Editing a minibinder against RhaR

The starting design is an 86-residue minibinder that lays its first and third helices against a largely helical surface of its target, the HTH-type transcriptional activator RhaR from Bacteroidota. All the structures and binding outcomes here come from computation, and none has been measured.

The target sequence is: MLLTIRNMVCDRCKAAVWRVITAQGLAVRHVELGEVELGGQPTLDDLHKLNAALQAEGFELVDDRDAALIARIKAVIVKLVHHSGDTDGRVKLAAHVADALHKDYSTLSALFSQVEGITIEHYFLLQRLERVKELIKYGELNLSEIAFRTGFSSVAHLSTQFKKLTGMTPSAFKKMGQGRKELDKVG

The starting binder is: NDREFAERFRRLRLAQDRFYDAILAIEARDGEVSPAAARAVFRETLRDTGVPPPPNLSFSPSDTADDIIYQFEDFIFGEIERLLNQ

The predicted pose of the binder on its target:
Amino acid sequence: MLLTIRNMVCDRCKAAVWRVITAQGLAVRHVELGEVELGGQPTLDDLHKLNAALQAEGFELVDDRDAALIARIKAVIVKLVHHSGDTDGRVKLAAHVADALHKDYSTLSALFSQVEGITIEHYFLLQRLERVKELIKYGELNLSEIAFRTGFSSVAHLSTQFKKLTGMTPSAFKKMGQGRKELDKVG
Amino acid sequence: NDREFAERFRRLRLAQDRFYDAILAIEARDGEVSPAAARAVFRETLRDTGVPPPPNLSFSPSDTADDIIYQFEDFIFGEIERLLNQ
């Protein structure tokens, strides 16, 4: 059974939540930030007692509706990254997400941050950068075309964000992906 | 229904992450990924994450490893899009 947990946003939180669950006599398969997979078939009473114990430690089970909202936000963003060539405006992102979920953006943003430990906007940036890595690996597009397709305003903007989050430029990443043959030549 | 949506989405994302990790591990170990290895990873990943395979899953003898990797990505993305449209 997969559970979503509010306020589990650091590694120390993961250890605390693991301890609380095992103290309730429940089997844990996995603990990740915001997520727990339980073994077996916990009853509704088991989950009620677990939530009370979590709340005593500053955590909370997220209900199925809110867990689905987080999953829908992520899915909308993944779709947006794959289909949009113009996704660099915060207003466009917030309006698109609010429209797709039929909910106020500030409500969605608060929920997402409390569970995921990052903003919707940061998650969107991370997905765009993963798409940049994919398009670099395919080798068909130059960096200007990749920036356009992934919603960066320029190659300079793309390179700055890519380097900030990966530690290297897109050009360096491209050479590394081609890269064992070229690095061997350099020697 | 909400639980089902969240569970299906998480399984799709888990499958995507595990597939790429397995492909990268094979490439690091062997220097390349064979079509046979890519086909095996495709099937194993879906089985292990509980994502139902495409109903007509088949591979051409001429499919490269990159063709198979692309087919996996296209399948996962198609499933995410179907999930959003329900």
């Amino acid at each position: 059974m997969l559970l979503t947990i509010r306020n589990m946003v650091c590694d120390r939180c993961k250890a605390a939540v693991w301890r609380v669950i095992t103290a309730q006599g429940l089997a844990v398969r996995h603990v990740e930030l915001g997520e727990v997979e339980l073994g077996g078939q916990p009853t509704l009473d088991d989950l009620h007692k677990l939530n009370a114990a979590l709340q005593a430690e500053g955590f909370e089970l997220v209900d199925d509706r809110d867990a689905a909202l987080i999953a829908r936000i992520k899915a909308v963003i993944v779709k947006l990254v794959h289909h949009s060539g113009d996704t660099d405006g915060r207003v466009k992102l917030a309006a698109h997400v609010a429209d797709a979920l039929h909910k106020d953006y500030s409500t969605l943003s608060a929920l997402f941050s409390q569970v995921e430990g990052i903003t919707i906007e940061h998650y969107f940036l991370l997905q765009r950068l993963e798409r940049v890595k994919e398009l670099i690996k395919y080798g068909e597009l130059n960096l200007s075309e990749i920036a356009f397709r992934t919603g960066f305003s320029s190659v300079a903007h793309l390179s700055t964000q890519f380097k900030k989050l990966t530690g290297m430029t897109p050009s360096a990443f491209k050479k590394m992906g081609q890269g064992r043959k070229e690095l061997d030549k350099v020697g | 229904n909400d639980r089902e949506f969240a569970e299906r989405f998480r399984r799709l994302r888990l499958a995507q992450d595990r597939f790429y990790d397995a492909i990268l591990a094979i490439e690091a170990r062997d220097g390349e990924v064979s079509p046979a290895a890519a086909r095996a990873v495709f099937r194993e990943t879906l089985r292990d994450t509980g994502v139902p395979p495409p109903p007509n899953l088949s591979f051409s003898p001429s499919d490269t490893a990159d063709d198979i990797i692309y087919q996996f990505e296209d399948f996962i993305f198609g499933e995410i899009e179907r999930l959003l449209n329900q």

On binder helix 1, F5 and F9 rest around target A71, D2 lies against target D64, R65 and A68, and R3 and R10 form salt bridges with target D64 and E35. On binder helix 3, F77, I80 and L84 cover the target stretch from A75 to H82, while E81 pairs with target K79. This design is our first template, the best so far, on which a mutant is built and against which it is judged.

What happens if we make F9Y, D21R and R82E together? The mutant is predicted to bind about as tightly as the template, which stays. Binder Y9 touches target A71, K74 and A75 just as phenylalanine does, and binder position 82 has no lasting contact before or after. New salt bridges join binder R21 to target E182 and binder R10 to target E37, without a net benefit.

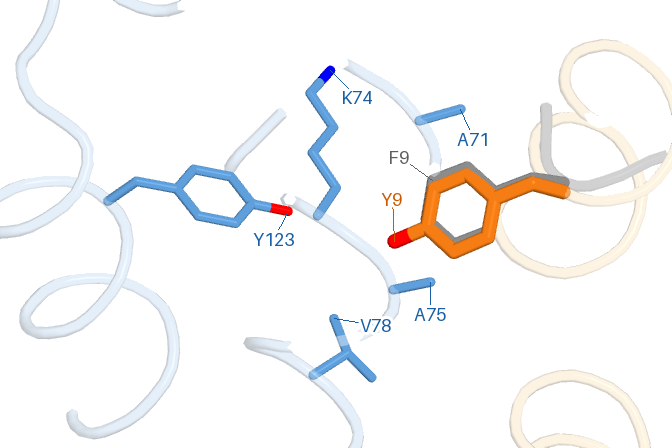
F9Y near target A71, K74 and A75, with the old side chain gray, the new one orange and target residues blue. Here and below, any dashes link polar atoms that lie close in one sampled model; the text follows the consensus of the predictions, so the two can differ.

How about F9I, R10K and L84V? These edits are expected to reduce affinity, and the mutant cannot be placed reliably on the target. In the template, binder F9 and L84 flank target A75, and binder R10 pairs with target E35. Each replacement is shorter, so lost reach is a plausible cause, though we cannot single out one edit.

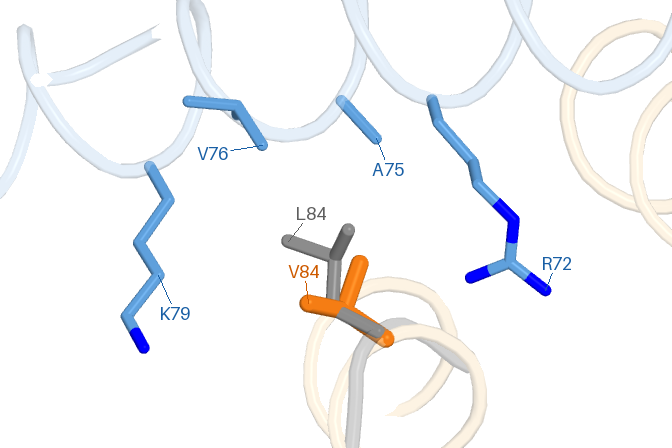
L84V laid onto the template's pose, near target R72, A75, V76 and K79.

Where do R3Y, F5D and E73Y lead? Predicted binding is weaker, with no dependable structure to inspect. The edits remove the charge that binder R3 offers target D64 and the ring that binder F5 sets against target A71 and R72. Those losses may outweigh any relief from taking binder E73's negative charge away from target E134.

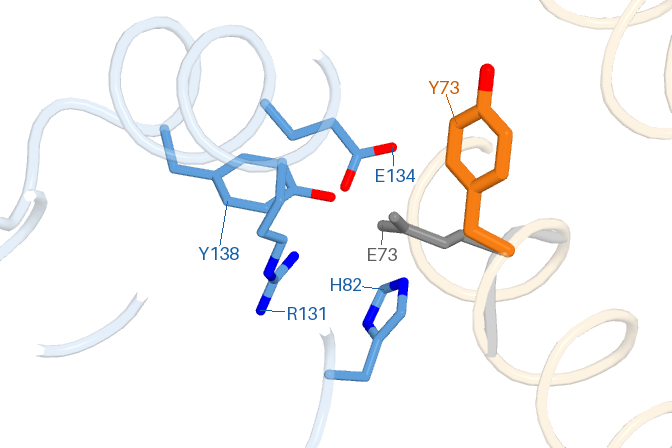
E73Y superimposed on the template's pose, among target H82, R131, E134 and Y138.

What would you expect from D2K, E27Q and E73D? This mutant is predicted to bind more weakly, and its position is uncertain. A lysine replacing binder D2 could be repelled by target R65, and a shorter acid at binder position 73 might miss the hydrogen bond to target Y138. Both are inferences from the template, where binder E27 has no regular partner.

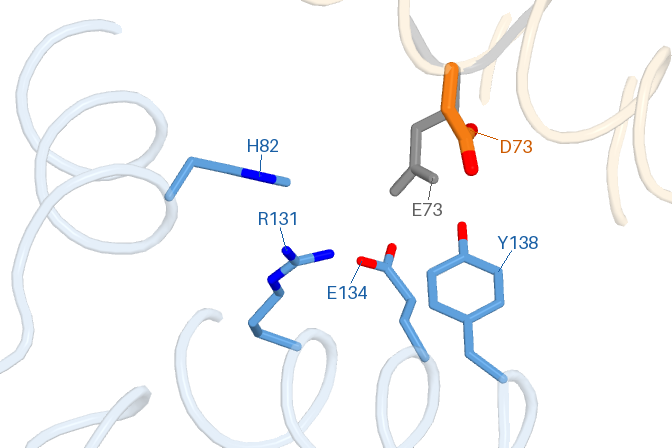
E73D placed on the template's pose, beside target H82, R131, E134 and Y138.

And what of E27S alone, on helix 1? It is expected to reduce affinity. No trustworthy arrangement emerges for the mutant, and since binder E27 holds no stable contact in the template, the contacts do not explain this result.

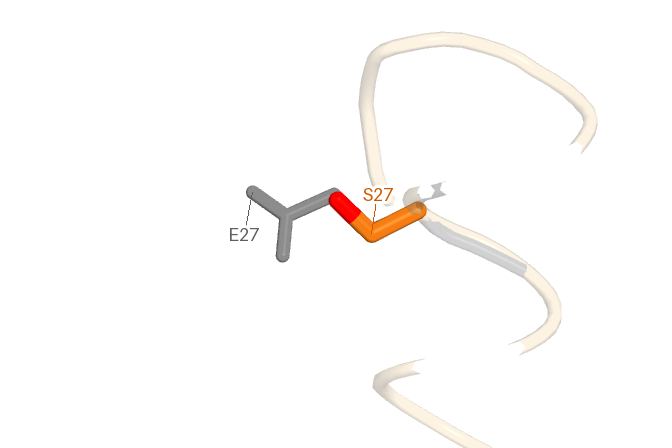
E27S laid onto the template's pose, with no target residue near enough to draw.

What does F77V do on helix 3? The prediction is weaker binding, without a clear docking position. Binder F77 lies against target V78 and H82, and the smaller valine may cover too little of that patch in this template.

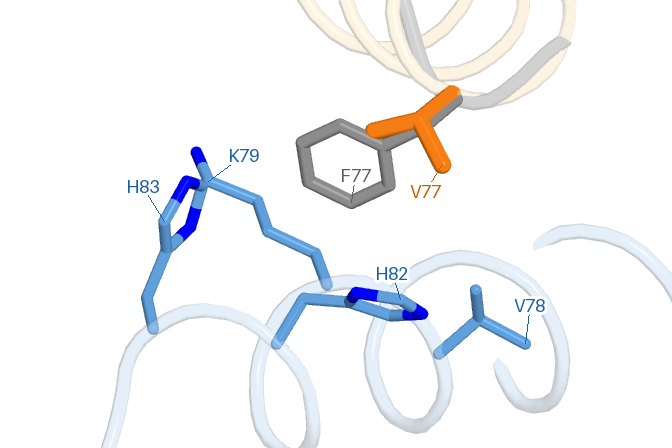
F77V overlaid on the template's pose, near target V78, K79, H82 and H83.

What if we reverse a charge on helix 3 with D66K? The mutant is predicted to bind far more tightly, and it becomes the template. Binder D66 has no consistent partner, whereas K66 lies against target Y138. Binder I23 now meets that tyrosine too, and binder Y70 hydrogen-bonds to its backbone. Lysine's long carbon chain suits an aromatic ring, and its charge probably suits nearby target E140 better than an acid does. One edit thus seems to settle a whole patch.

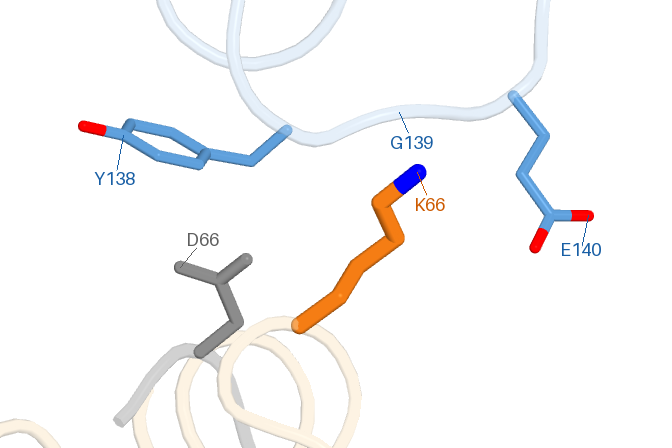
D66K beside target Y138, G139 and E140.

How does this template take L24R, K66P and E79Q? They are expected to reduce affinity sharply. Binder L24 rests on target K137, a contact that arginine gives up, perhaps through charge repulsion. Binder P66 only grazes target Y138, and binder Y70 loses its hydrogen bond, which could reflect proline's short reach or its strain on a helix. Binder position 79 stays out of steady contact.

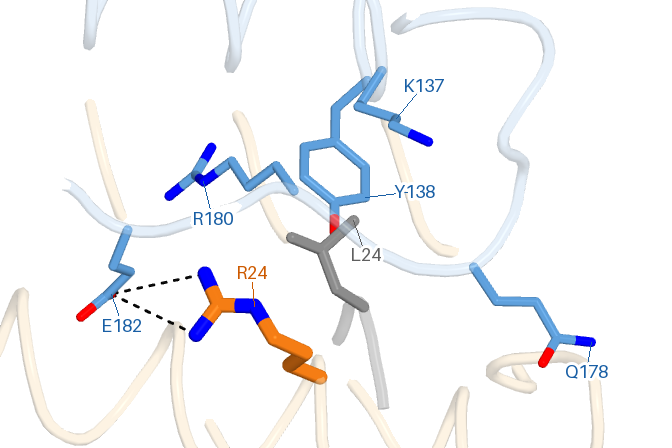
L24R with target K137, Y138, Q178, R180 and E182.

What follows from R13E, F77I and L84G? Much weaker binding is predicted, and the complex has no reliable geometry. In the template, binder R13 touches target V78 and hydrogen-bonds to target Q127, binder F77 meets target H82, and binder L84 covers target A75, V76 and K79. Glycine offers no side chain and tends to loosen helices, but the other edits may contribute as well.

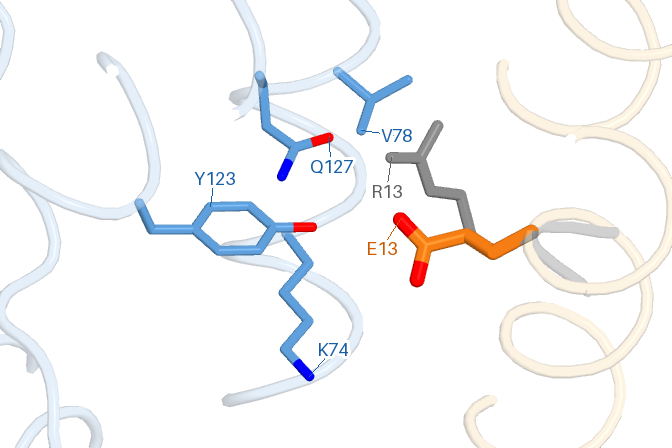
R13E set onto the template's pose, near target K74, V78, Y123 and Q127.

How do A6L, K66L and F77E fare? Together they are predicted to bind far more weakly. Binder L6 makes fuller contact with target A67 and A68 than alanine does, and binder L66 touches target Y138 and E140. But binder E77 only skims target H82, and binder I23 and Y70 let go of target Y138, even as binder E73 engages it. Local gains can evidently sit inside a poorer design.

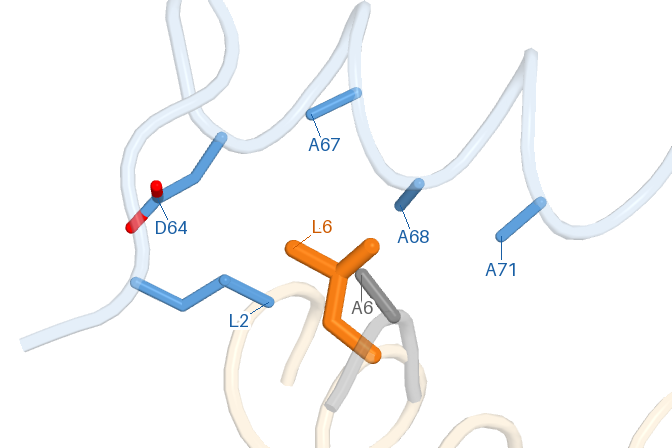
A6L among target L2, D64, A67, A68 and A71.

What about R13W, F77N and E81Y? We get a large drop in predicted affinity and no credible placement. The mutant gives up the arginine that bonds to target Q127, the ring on target H82 and the acid paired with target K79. New aromatic bulk apparently cannot stand in for these matched partners.

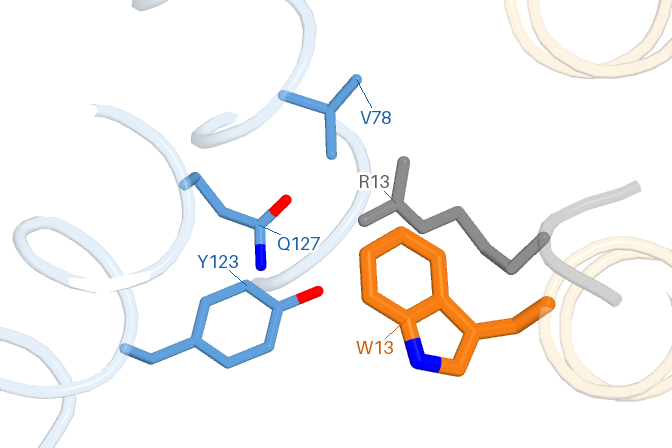
R13W near target V78, Y123 and Q127.

What does F9Y do by itself? It is expected to reduce affinity greatly. Binder Y9 still touches target A71, K74 and A75, so the contacts alone give no reason. The added hydroxyl may be awkward on this alanine-rich surface. If so, the earlier mutant carrying F9Y hides that cost, through either its companion edits or its different template.

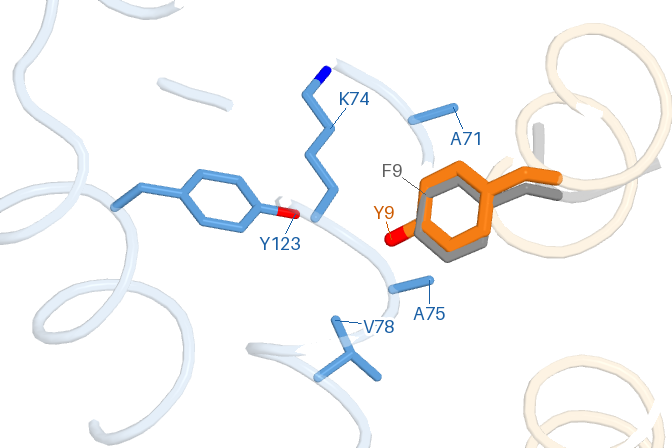
F9Y with target A71, K74, A75, V78 and Y123.

And if F9Y comes with K66E and F77E? This mutant is predicted to bind much more weakly, and where it sits is unclear. Besides the hydroxyl at binder position 9, it returns an acid to the neighborhood of target E140 and replaces the ring on target H82 with a charge. Any of these could contribute.

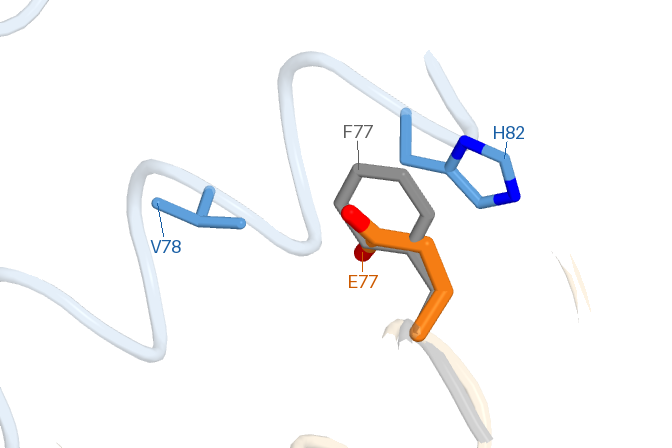
F77E laid onto the template's pose, beside target V78 and H82.

What do you make of A6I, Q16K and F77V? They are expected to enhance affinity, and all three pass into the template. Where alanine barely reaches, binder I6 fits against target L2, D64, A67 and A68. Binder K16 turns a glancing contact with target E134 into a salt bridge and also touches target H82. Binder V77 keeps contact with that histidine, and binder I80 picks up target V78, while binder R13 leaves target V78 and Q127. Since F77V alone fares worse on the starting design, its companions or the changed template may compensate, but no mutant isolates their shares.

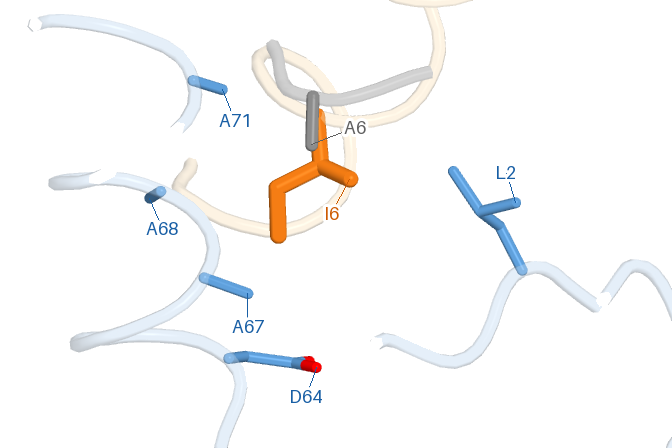
A6I among target L2, D64, A67, A68 and A71.

What if we enlarge a side chain with V77W? The mutant is predicted to bind more weakly. Tryptophan still meets target H82, but binder I80 loses target V78, and binder I23 and Y70 lose target Y138, although binder E73 gains a hydrogen bond to it. The large ring may shift how the helices sit.

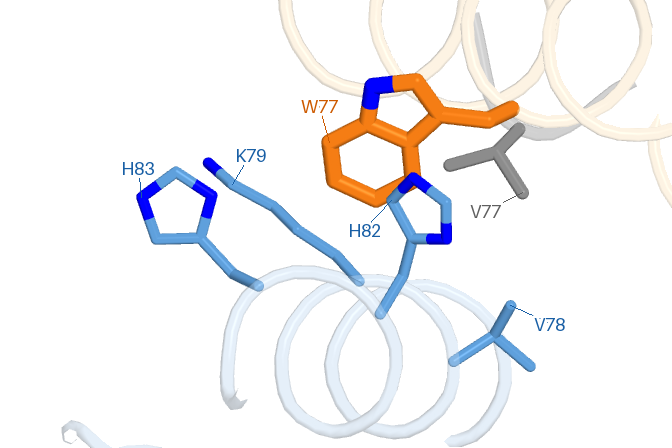
V77W near target V78, K79, H82 and H83.

Where do I6A, F9Y and V77E leave us? They are expected to reduce affinity by a wide margin. Binder A6 merely brushes the patch that isoleucine fills, while binder Y9 keeps the same neighbors. Binder E77 gains a hydrogen bond to target H82, but binder R10 loses its salt bridge to target E35 and binder I80 leaves target V78. Thinner nonpolar packing is a likely part of the cost.

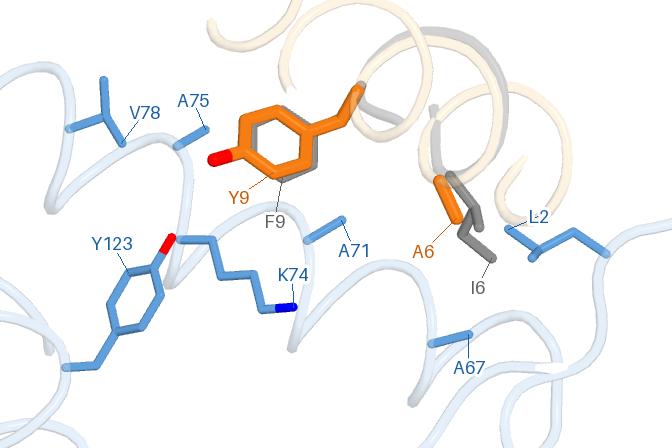
F9Y and I6A near target L2, A67, A71, K74 and A75.

The best design overall carries A6I, Q16K, D66K and F77V. It is predicted to bind far more tightly than the start, with a confidently modelled interface.

Its sequence is: NDREFIERFRRLRLAKDRFYDAILAIEARDGEVSPAAARAVFRETLRDTGVPPPPNLSFSPSDTAKDIIYQFEDFIVGEIERLLNQ

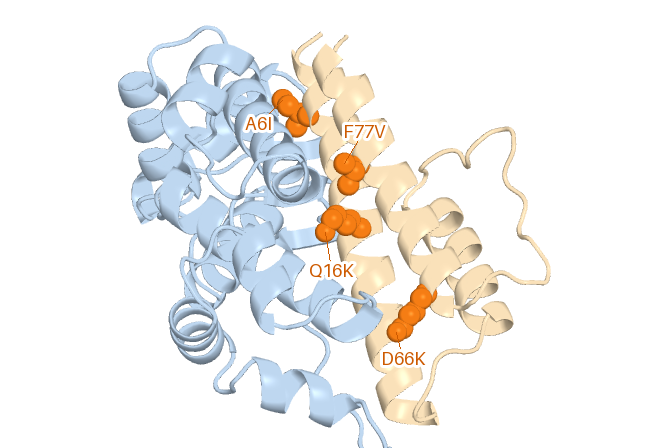
The whole final complex, with the target pale blue, the binder pale orange and side chains that differ from the start as orange spheres.

So what does this target want? The predictions favor nonpolar side chains along the target helix from A67 to H82, supplied by binder F5, I6, F9, V77, I80 and L84. Position 9 does best with phenylalanine. Position 77 depends on context, with phenylalanine preferred to valine at the start and valine preferred to tryptophan later. Around target Y138, the predictions favor binder K66, the clearest single gain, which in the final model also pairs with target E140 and is joined by binder Y20, I23, I69 and Y70.

They also favor complementary charges around this packing: binder R3, R10 and K16 facing target D64, E35 and E134, and binder E27 facing target K137. They argue against tyrosine at binder position 9, serine at 27, an acid at 66 and tryptophan at 77. Less certainly, because the evidence comes from combined edits, they discourage polar residues at 5 and 77, proline at 66 and anything smaller than leucine at 84.